Mutating a minibinder against a Cellulomonas UspA domain protein

The starting design is a 91-residue minibinder that rests several helices and their connecting loops against an arginine-rich face of its target, a UspA domain-containing protein from Cellulomonas. All structures and binding changes here are computed predictions, not laboratory observations.

Target sequence: MAHRVLLVANRTLGSEEVAAAVRERVAAGGTELWIVVPVEVPQGQGAVSVAGAAPAGEILPVRNRAPDARAYDLAERRLQEARDRFGALGVPVGGEVGDVDPFKAVSTAMGRHEFAEVVVSTLPRAVSHWLRVDLPSRVHRRFKVPVTTVTGRDA

Starting binder: SEEEEIMRVARRLYDFFERNEGLSKEEFYRRLYEFLEEHGFDPEPFREYDYDFDDAEDLIFMFLRIYFPDIYGRLKYIDYDEMARRIMRYA

Structure prediction before any mutation:
């Protein structure tokens, strides 16, 4: 039976840390990969400053802005580049662009497919919103699957 | 014990979710902040998370993470069914 891995990432999807985690699983054999790329809230194009100071080095999402076409295009580009990169390893690679809310993005994929594990790739703890909300534990509790967290660079 | 008192608040939070889950996000949060204040919790840290809660258990885990991280650390690996069972013991 194939070992189907759900990889959840956006900004770190191109990182060496993610690539290493994928290569490890491919080397173990029987791996199929499904990549979910949550859309980012737009930055630098009218982004609203968060009133009140975030802790030093912390990046907080801007709420109440709908993603625009550029945000969707970026997510699609990230997905396609990752599919090309990991497809070169000789395993089936699929994926989808997901909701801005990464938990909803994961939930959609979980409703369509079965996965043996989830790999959550995100920024380091000091600046990762996904880790501030403990996304990995939430996915584990909701879907009863192993979850591995990979921290990497924005790439 | 202190944990039992906290879990009784969590039970009330479960009931709060059930009563209010049909509201708009804005109205749900307004009532949630009132609930937290009424039970002696500063809602300001909770405001930073800006979640959509799909299930009462999501709300309860976040409540524990924010205000009682020691308890959260011990419970974060239990699934939603087990959390619900534990909470229902505190009527």
């Amino acid at each position: 039976m194939a070992h189907r891995v759900l990889l959840v990432a956006n900004r770190t999807l191109g990182s060496e840390e993610v690539a290493a985690a994928v290569r490890e699983r491919v080397a173990a054999g029987g791996t199929e990969l499904w990549i979910v790329v949550p859309v980012e809230v737009p930055q630098g194009q009218g982004a609203v400053s968060v009133a009140g100071a975030a802790p030093a080095g912390e990046i907080l999402p801007v709420r109440n802005r709908a993603p625009d076409a550029r945000a969707y295009d970026l997510a699609e580009r990230r997905l396609q580049e990752a599919r090309d990169r990991f497809g070169a390893l000789g395993v089936p690679v699929g994926g989808e662009v997901g909701d801005v809310d990464p938990f909803k993005a994961v939930s959609t994929a979980m409703g369509r497919h079965e996965f043996a594990e989830v790999v959550v790739s995100t920024l380091p703890r000091a600046v990762s919103h996904w880790l501030r909300v403990d996304l990995p534990s939430r996915v584990h509790r909701r879907f009863k699957v192993p979850v591995t967290t990979v921290t990497g660079r924005d790439a | 014990s202190e944990e039992e008192e906290i879990m009784r608040v969590a039970r009330r939070l479960y009931d709060f979710f059930e009563r209010n889950e049909g509201l708009s996000k804005e109205e749900f949060y307004r009532r949630l902040y009132e609930f937290l204040e009424e039970h002696g919790f500063d809602p300001e840290p909770f405001r930073e998370y800006d979640y959509d809660f799909d299930d009462a258990e999501d709300l309860i885990f976040m409540f524990l993470r924010i205000y009682f991280p020691d308890i959260y650390g011990r419970l974060k690996y239990i699934d939603y069914d087990e959390m619900a069972r534990r909470i229902m013991r505190y009527a």

Binder E48, D52, D55, D58 and D79 form salt bridges with target R132, K104, R142, R138 and K144, respectively. Binder Y49 and M62 lie against target V133, while binder F61, Y72, K76 and Y80 gather around target R141. Each mutant is built on the template, meaning the best design so far, and compared with it. All mutations are in the binder.

The first mutant is R65M, in helix 4, where the arginine hydrogen bonds to the backbone of target L131 and R132 and leans on target D134. Engagement with the target likely intensifies. M65 gives up those contacts and settles against target V133, which suggests that a flexible nonpolar side chain suits this spot better than another positive charge on a basic surface. R65M becomes the template.

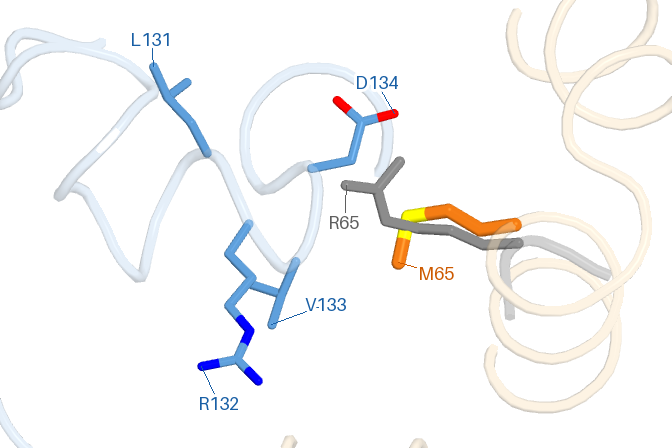
R65M beside target L131, R132, V133 and D134, with the old side chain gray, the new one orange and target residues blue. The close-ups each come from a single predicted structure, whose polar contacts are dashed; a bond that most other predictions lack is treated as absent in the text.

Y77W enlarges a loop residue that only grazes target S137 and H140. With Y77W, predicted binding holds about steady. The tryptophan brushes the same residues just as lightly, so the larger ring seems to find nothing more to hold. Elsewhere, binder D50 stops resting on target R63. The template is unchanged.

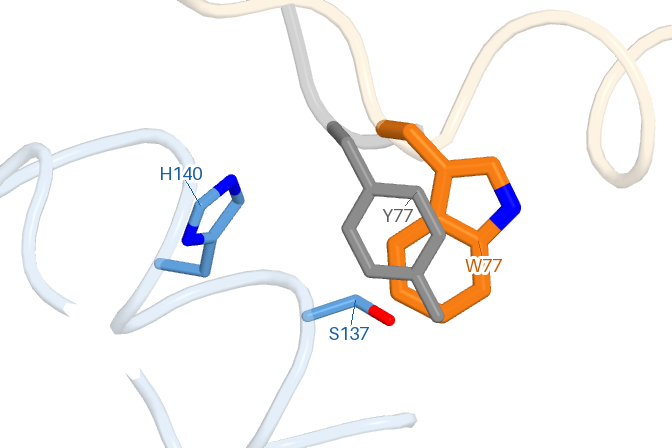
Y77W with target S137 and H140.

K76D reverses a charge in helix 5, where the lysine's backbone hydrogen bonds to target R141. The interface after K76D is plausibly far less stable, and the binder cannot be placed with confidence. A backbone bond alone does not explain such dependence on the side chain, though aspartate may be repelled by nearby target D134. K76 stays.

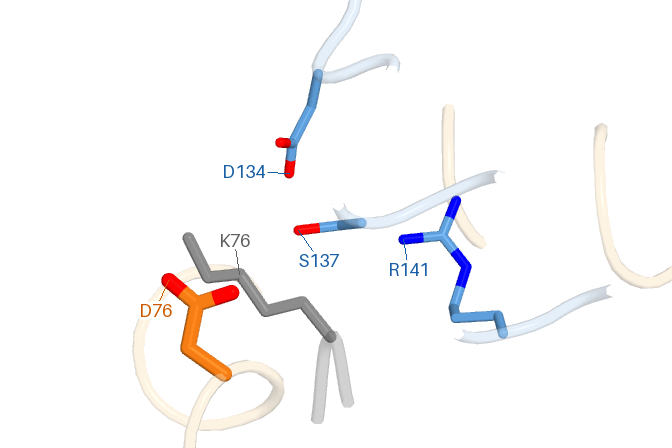
K76D laid onto the template's pose, with target D134, S137 and R141.

Y72D, also in helix 5, replaces a tyrosine that lies against target D134 and hydrogen bonds to both it and target R141. This mutant is one to drop, as it is predicted to bind far worse. No reliable pose emerges. Aspartate is probably too short to link the two target residues, and it has no ring to lay against them.

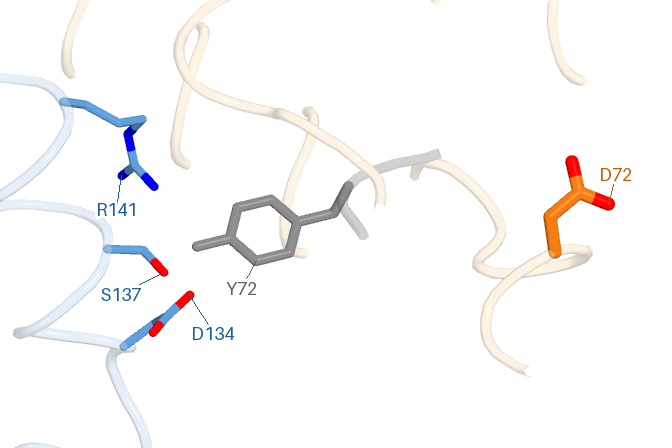
Y72D superimposed on the template's pose, near target D134, S137 and R141.

D58N removes the charge from a helix 4 aspartate that forms a salt bridge with target R138. The mutant's engagement with the target likely fades. N58 still touches that arginine, but the ionic pairing is gone. Since the two side chains are nearly the same size, charge is the probable difference, and the template keeps D58.

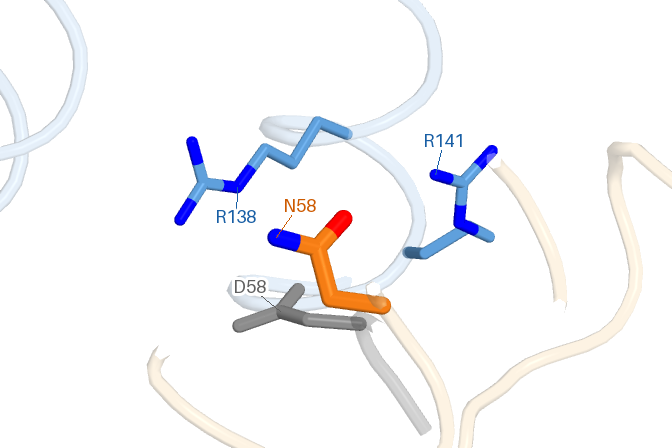
D58N with target R138 and R141.

Y49F/D58Q alters the helix 3 tyrosine that sits against target R132 and V133, along with the aspartate paired with target R138. With both mutations, modelled binding weakens sharply, and the binder's placement is too uncertain to read contacts from. Losing the charge at position 58 fits the D58N result, although the share due to Y49F cannot be separated. Neither is kept.

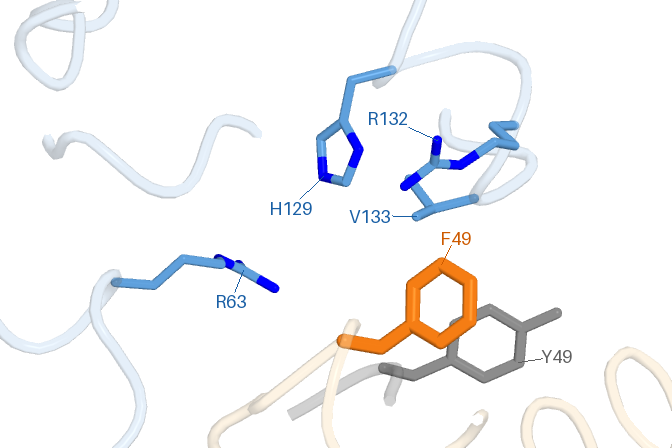
Y49F, from Y49F/D58Q, with target R63, H129, R132 and V133.

D50Q/D58Y replaces two acids. In the template, loop residue D50 is here modelled against target P61 and R63, with a salt bridge to that arginine and a hydrogen bond to its backbone, while D58 pairs with target R138. The resulting interface is plausibly much less stable. There is no dependable pose, and the mutant is set aside. Removing the partners of two target arginines is a reasonable cause, but neither mutation is tested alone.

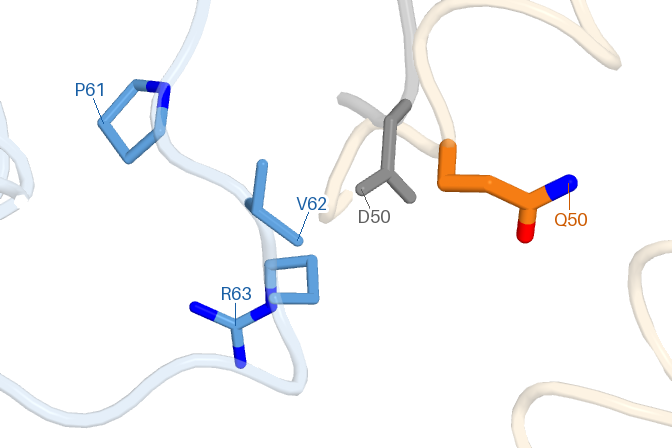
D50Q, from D50Q/D58Y, with target P61, V62 and R63.

Y51F/D55A changes the loop before helix 4. Y51 touches target V133 and R138 and hydrogen bonds to the latter, and D55 forms a salt bridge with target R142. This mutant is a keeper, expected to bind better. F51 retains the contact with target V133, while A55 has no lasting partner. A less polar ring may suit the valine, but the contacts show mainly losses, and neither mutation can be credited alone. Both join R65M in the template.

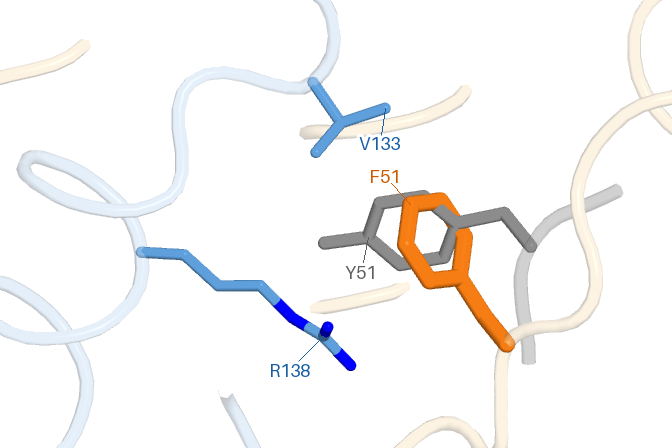
Y51F, from Y51F/D55A, with target V133 and R138.

K25E reverses the charge of a helix 2 lysine that has no consistent contact with the target. Engagement likely fades. E25 does gain a salt bridge with target R63, so the contacts leave the decline unexplained. An attractive new pair evidently need not improve the design as a whole, and K25 is retained.

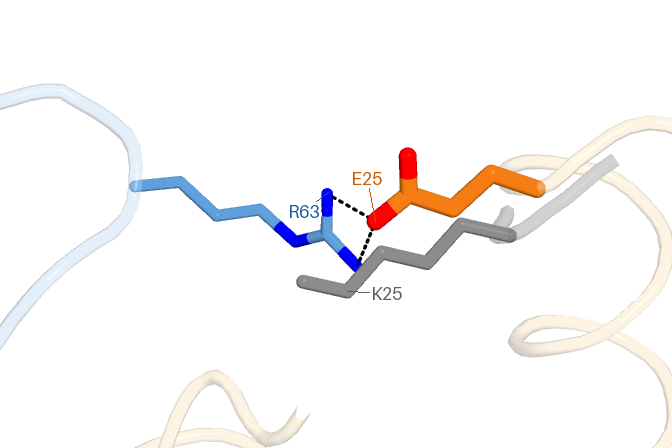
K25E with target R63.

R47L/E48Y changes neighbors in helix 3. R47 just skims target R63, and the backbone of E48 now hydrogen bonds to that same residue. With this pair, computed binding weakens greatly. Neither new residue holds a contact, the binder shifts, and salt bridges from binder D54 to target R142 and from binder D81 to target K144 disappear. The cost may therefore be spread across the interface. The template stands.

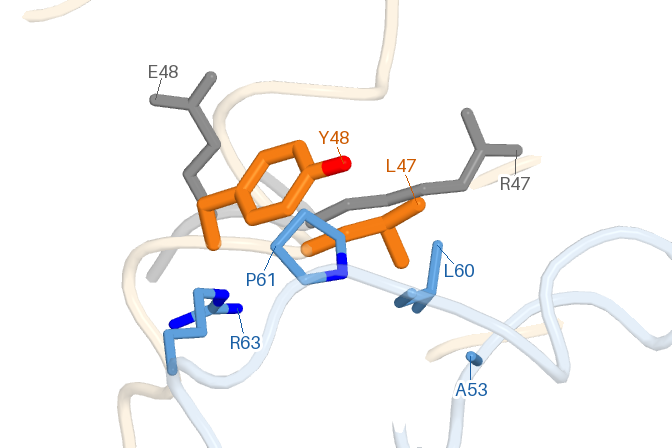
R47L/E48Y with target A53, L60, P61 and R63, the old binder laid onto the new pose.

E48K changes only the glutamate whose backbone bonds to target R63. The interface after E48K is plausibly far less stable, with no trustworthy pose to inspect. A positive side chain near a target arginine could be repelled, whatever its backbone is doing. E48 stays.

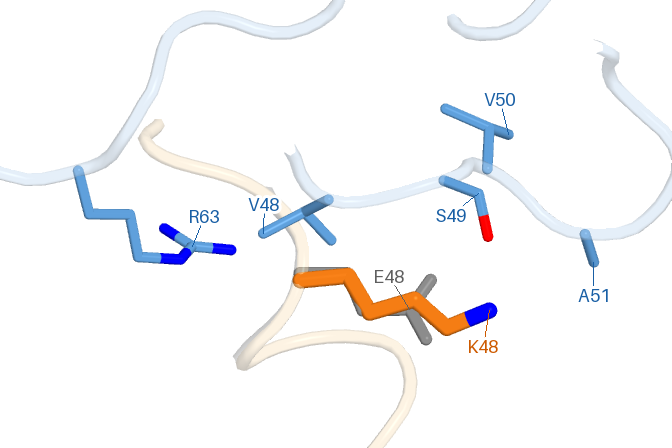
E48K placed on the template's pose, with target V48, S49, V50, A51 and R63.

F51V/M65F shrinks one and enlarges the other of two binder residues that rest on target V133. It is a mutant to discard, with far worse predicted binding. Both new residues still reach the valine, and F65 also meets target R132 and D134, but binder K76 loses a salt bridge that it makes with target D134 in the template. The rigid ring may crowd that pairing, or V51 may fill its space poorly.

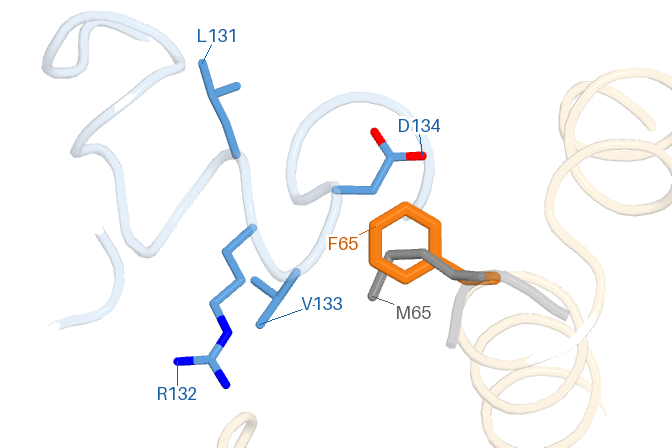
M65F, from F51V/M65F, with target L131, R132, V133 and D134.

Y72N puts a small neutral amide in place of the tyrosine that hydrogen bonds to target D134 and R141. Engagement with the target likely fades steeply, and no convincing pose is found. Because asparagine fares like aspartate, added negative charge cannot be the whole explanation. The tyrosine's ring and reach are probably what matter, and it remains.

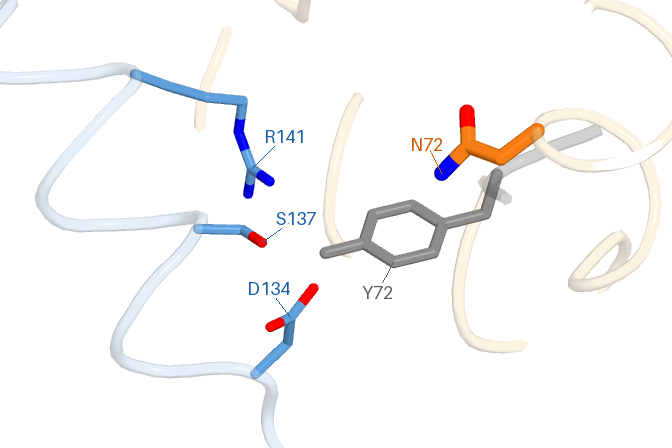
Y72N overlaid on the template's pose, with target D134, S137 and R141.

E48D/K76Q shortens the acid whose backbone bonds to target R63 and neutralizes the lysine that pairs with target D134 and bonds through its backbone to target R141. With E48D/K76Q, expected binding weakens severely. D48 forms a salt bridge with target R63, and Q76 keeps the backbone bond while hydrogen bonding to target D134 and S137. However, the binder moves and its D54 parts from target R142. Lost positive charge at position 76 would fit K76D too, though E48D may contribute. Neither carries forward.

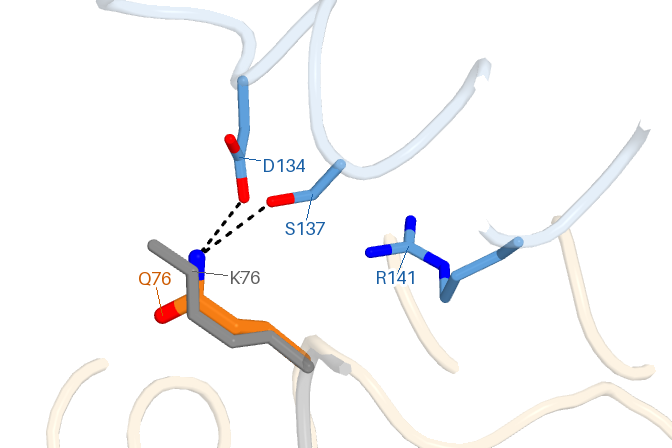
K76Q, from E48D/K76Q, with target D134, S137 and R141.

Y49F/I78V trims two side chains. Y49 now lies against target H129 and V133, with its backbone bonded to target R63, and loop residue I78 lightly brushes target R141. The interface after these mutations is plausibly less stable. F49 keeps only target V133, V78 remains marginal, and the binder repositions, breaking the salt bridge from its D54 to target R142. The tyrosine hydroxyl may help set the pose, but Y49F is not isolated here either. The template stays as it is.

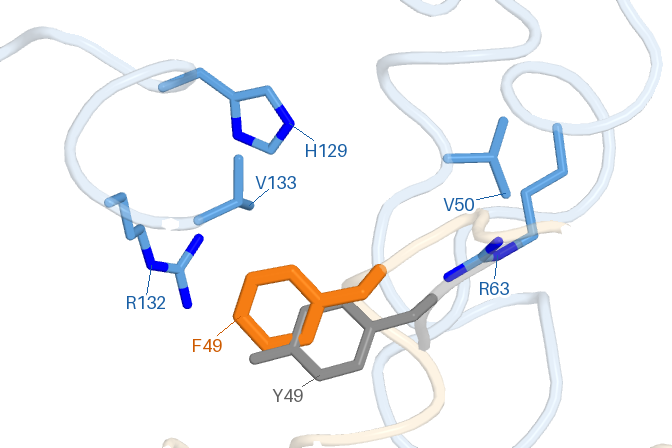
Y49F, from Y49F/I78V, with target V50, R63, H129, R132 and V133.

R47P replaces the helix 3 arginine that makes only glancing contact with target R63. This one is dropped, since it is modelled to bind worse. P47 has no persistent contact, and the pose changes. Proline lacks a backbone amide hydrogen and may distort the helix that carries binder E48 and Y49, although loss of the arginine itself, shared with R47L/E48Y, could also matter.

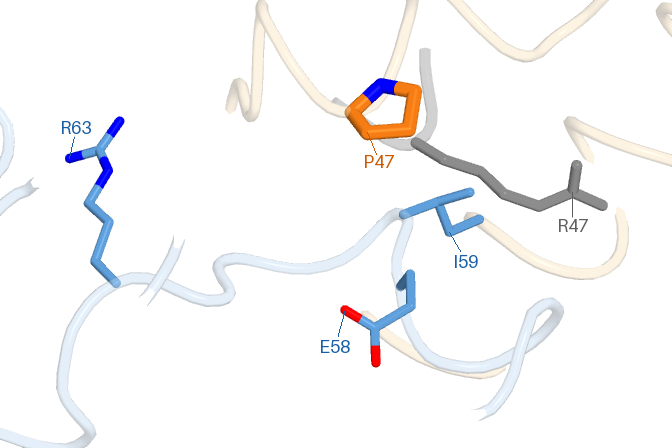
R47P with target E58, I59 and R63.

Y80D puts an acid in helix 6, where the tyrosine lies against target R141 and R142. The mutant's engagement with the target likely intensifies. D80 forms salt bridges with both arginines, stays against target R141 and bonds to it backbone to backbone. As the pose shifts, binder Y49 gains contact with target R132, binder M62 with target V133, and binder D58 pairs with target R142. Adjacent arginines appear to favor a carboxylate over a ring here, and the reseating may add to the benefit. Y80D enters the template.

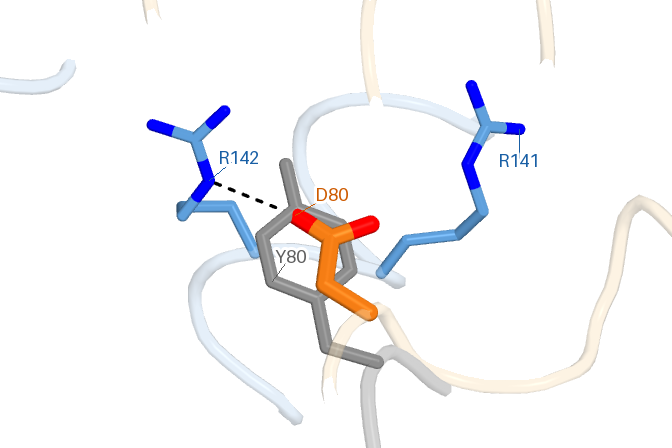
Y80D with target R141 and R142.

The best design overall is Y51F/D55A/R65M/Y80D. It is predicted to bind far better than the starting design, and its interface is modelled with confidence.

Final binder: SEEEEIMRVARRLYDFFERNEGLSKEEFYRRLYEFLEEHGFDPEPFREYDFDFDAAEDLIFMFLMIYFPDIYGRLKYIDDDEMARRIMRYA

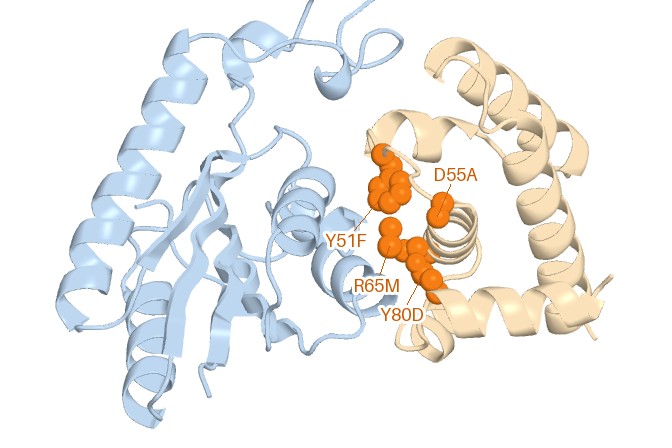
The whole final complex, with the target pale blue, the binder pale orange and the side chains that differ from the start as orange spheres.

The predictions favor a binder that meets this target's basic face with well-placed acids. Aspartate at binder position 58 serves target R138 and R142, and aspartate at 80 serves target R141 and R142, with a single mutant supporting each choice. In the final model, binder D50, D52, D54 and D81 extend the pairing across target R63, K104, R142 and K144. Around target V133, the preference is for nonpolar surface, supplied by methionine at binder position 65 alongside Y49, F51 and M62. Target D134 and R141 are best matched by a tyrosine at binder position 72 and a lysine at 76.

The predictions disfavor neutralizing binder D58, shortening Y72 to a small polar residue, reversing the charge of E48 or K76, and placing proline at 47. Combining a smaller residue at 51 with a ring at 65 also fares badly. Negative charge is not favored everywhere: K25E adds a salt bridge yet lowers predicted binding, while Y51F/D55A gives one up and raises it. Each new contact is best judged together with what happens to the rest of the interface.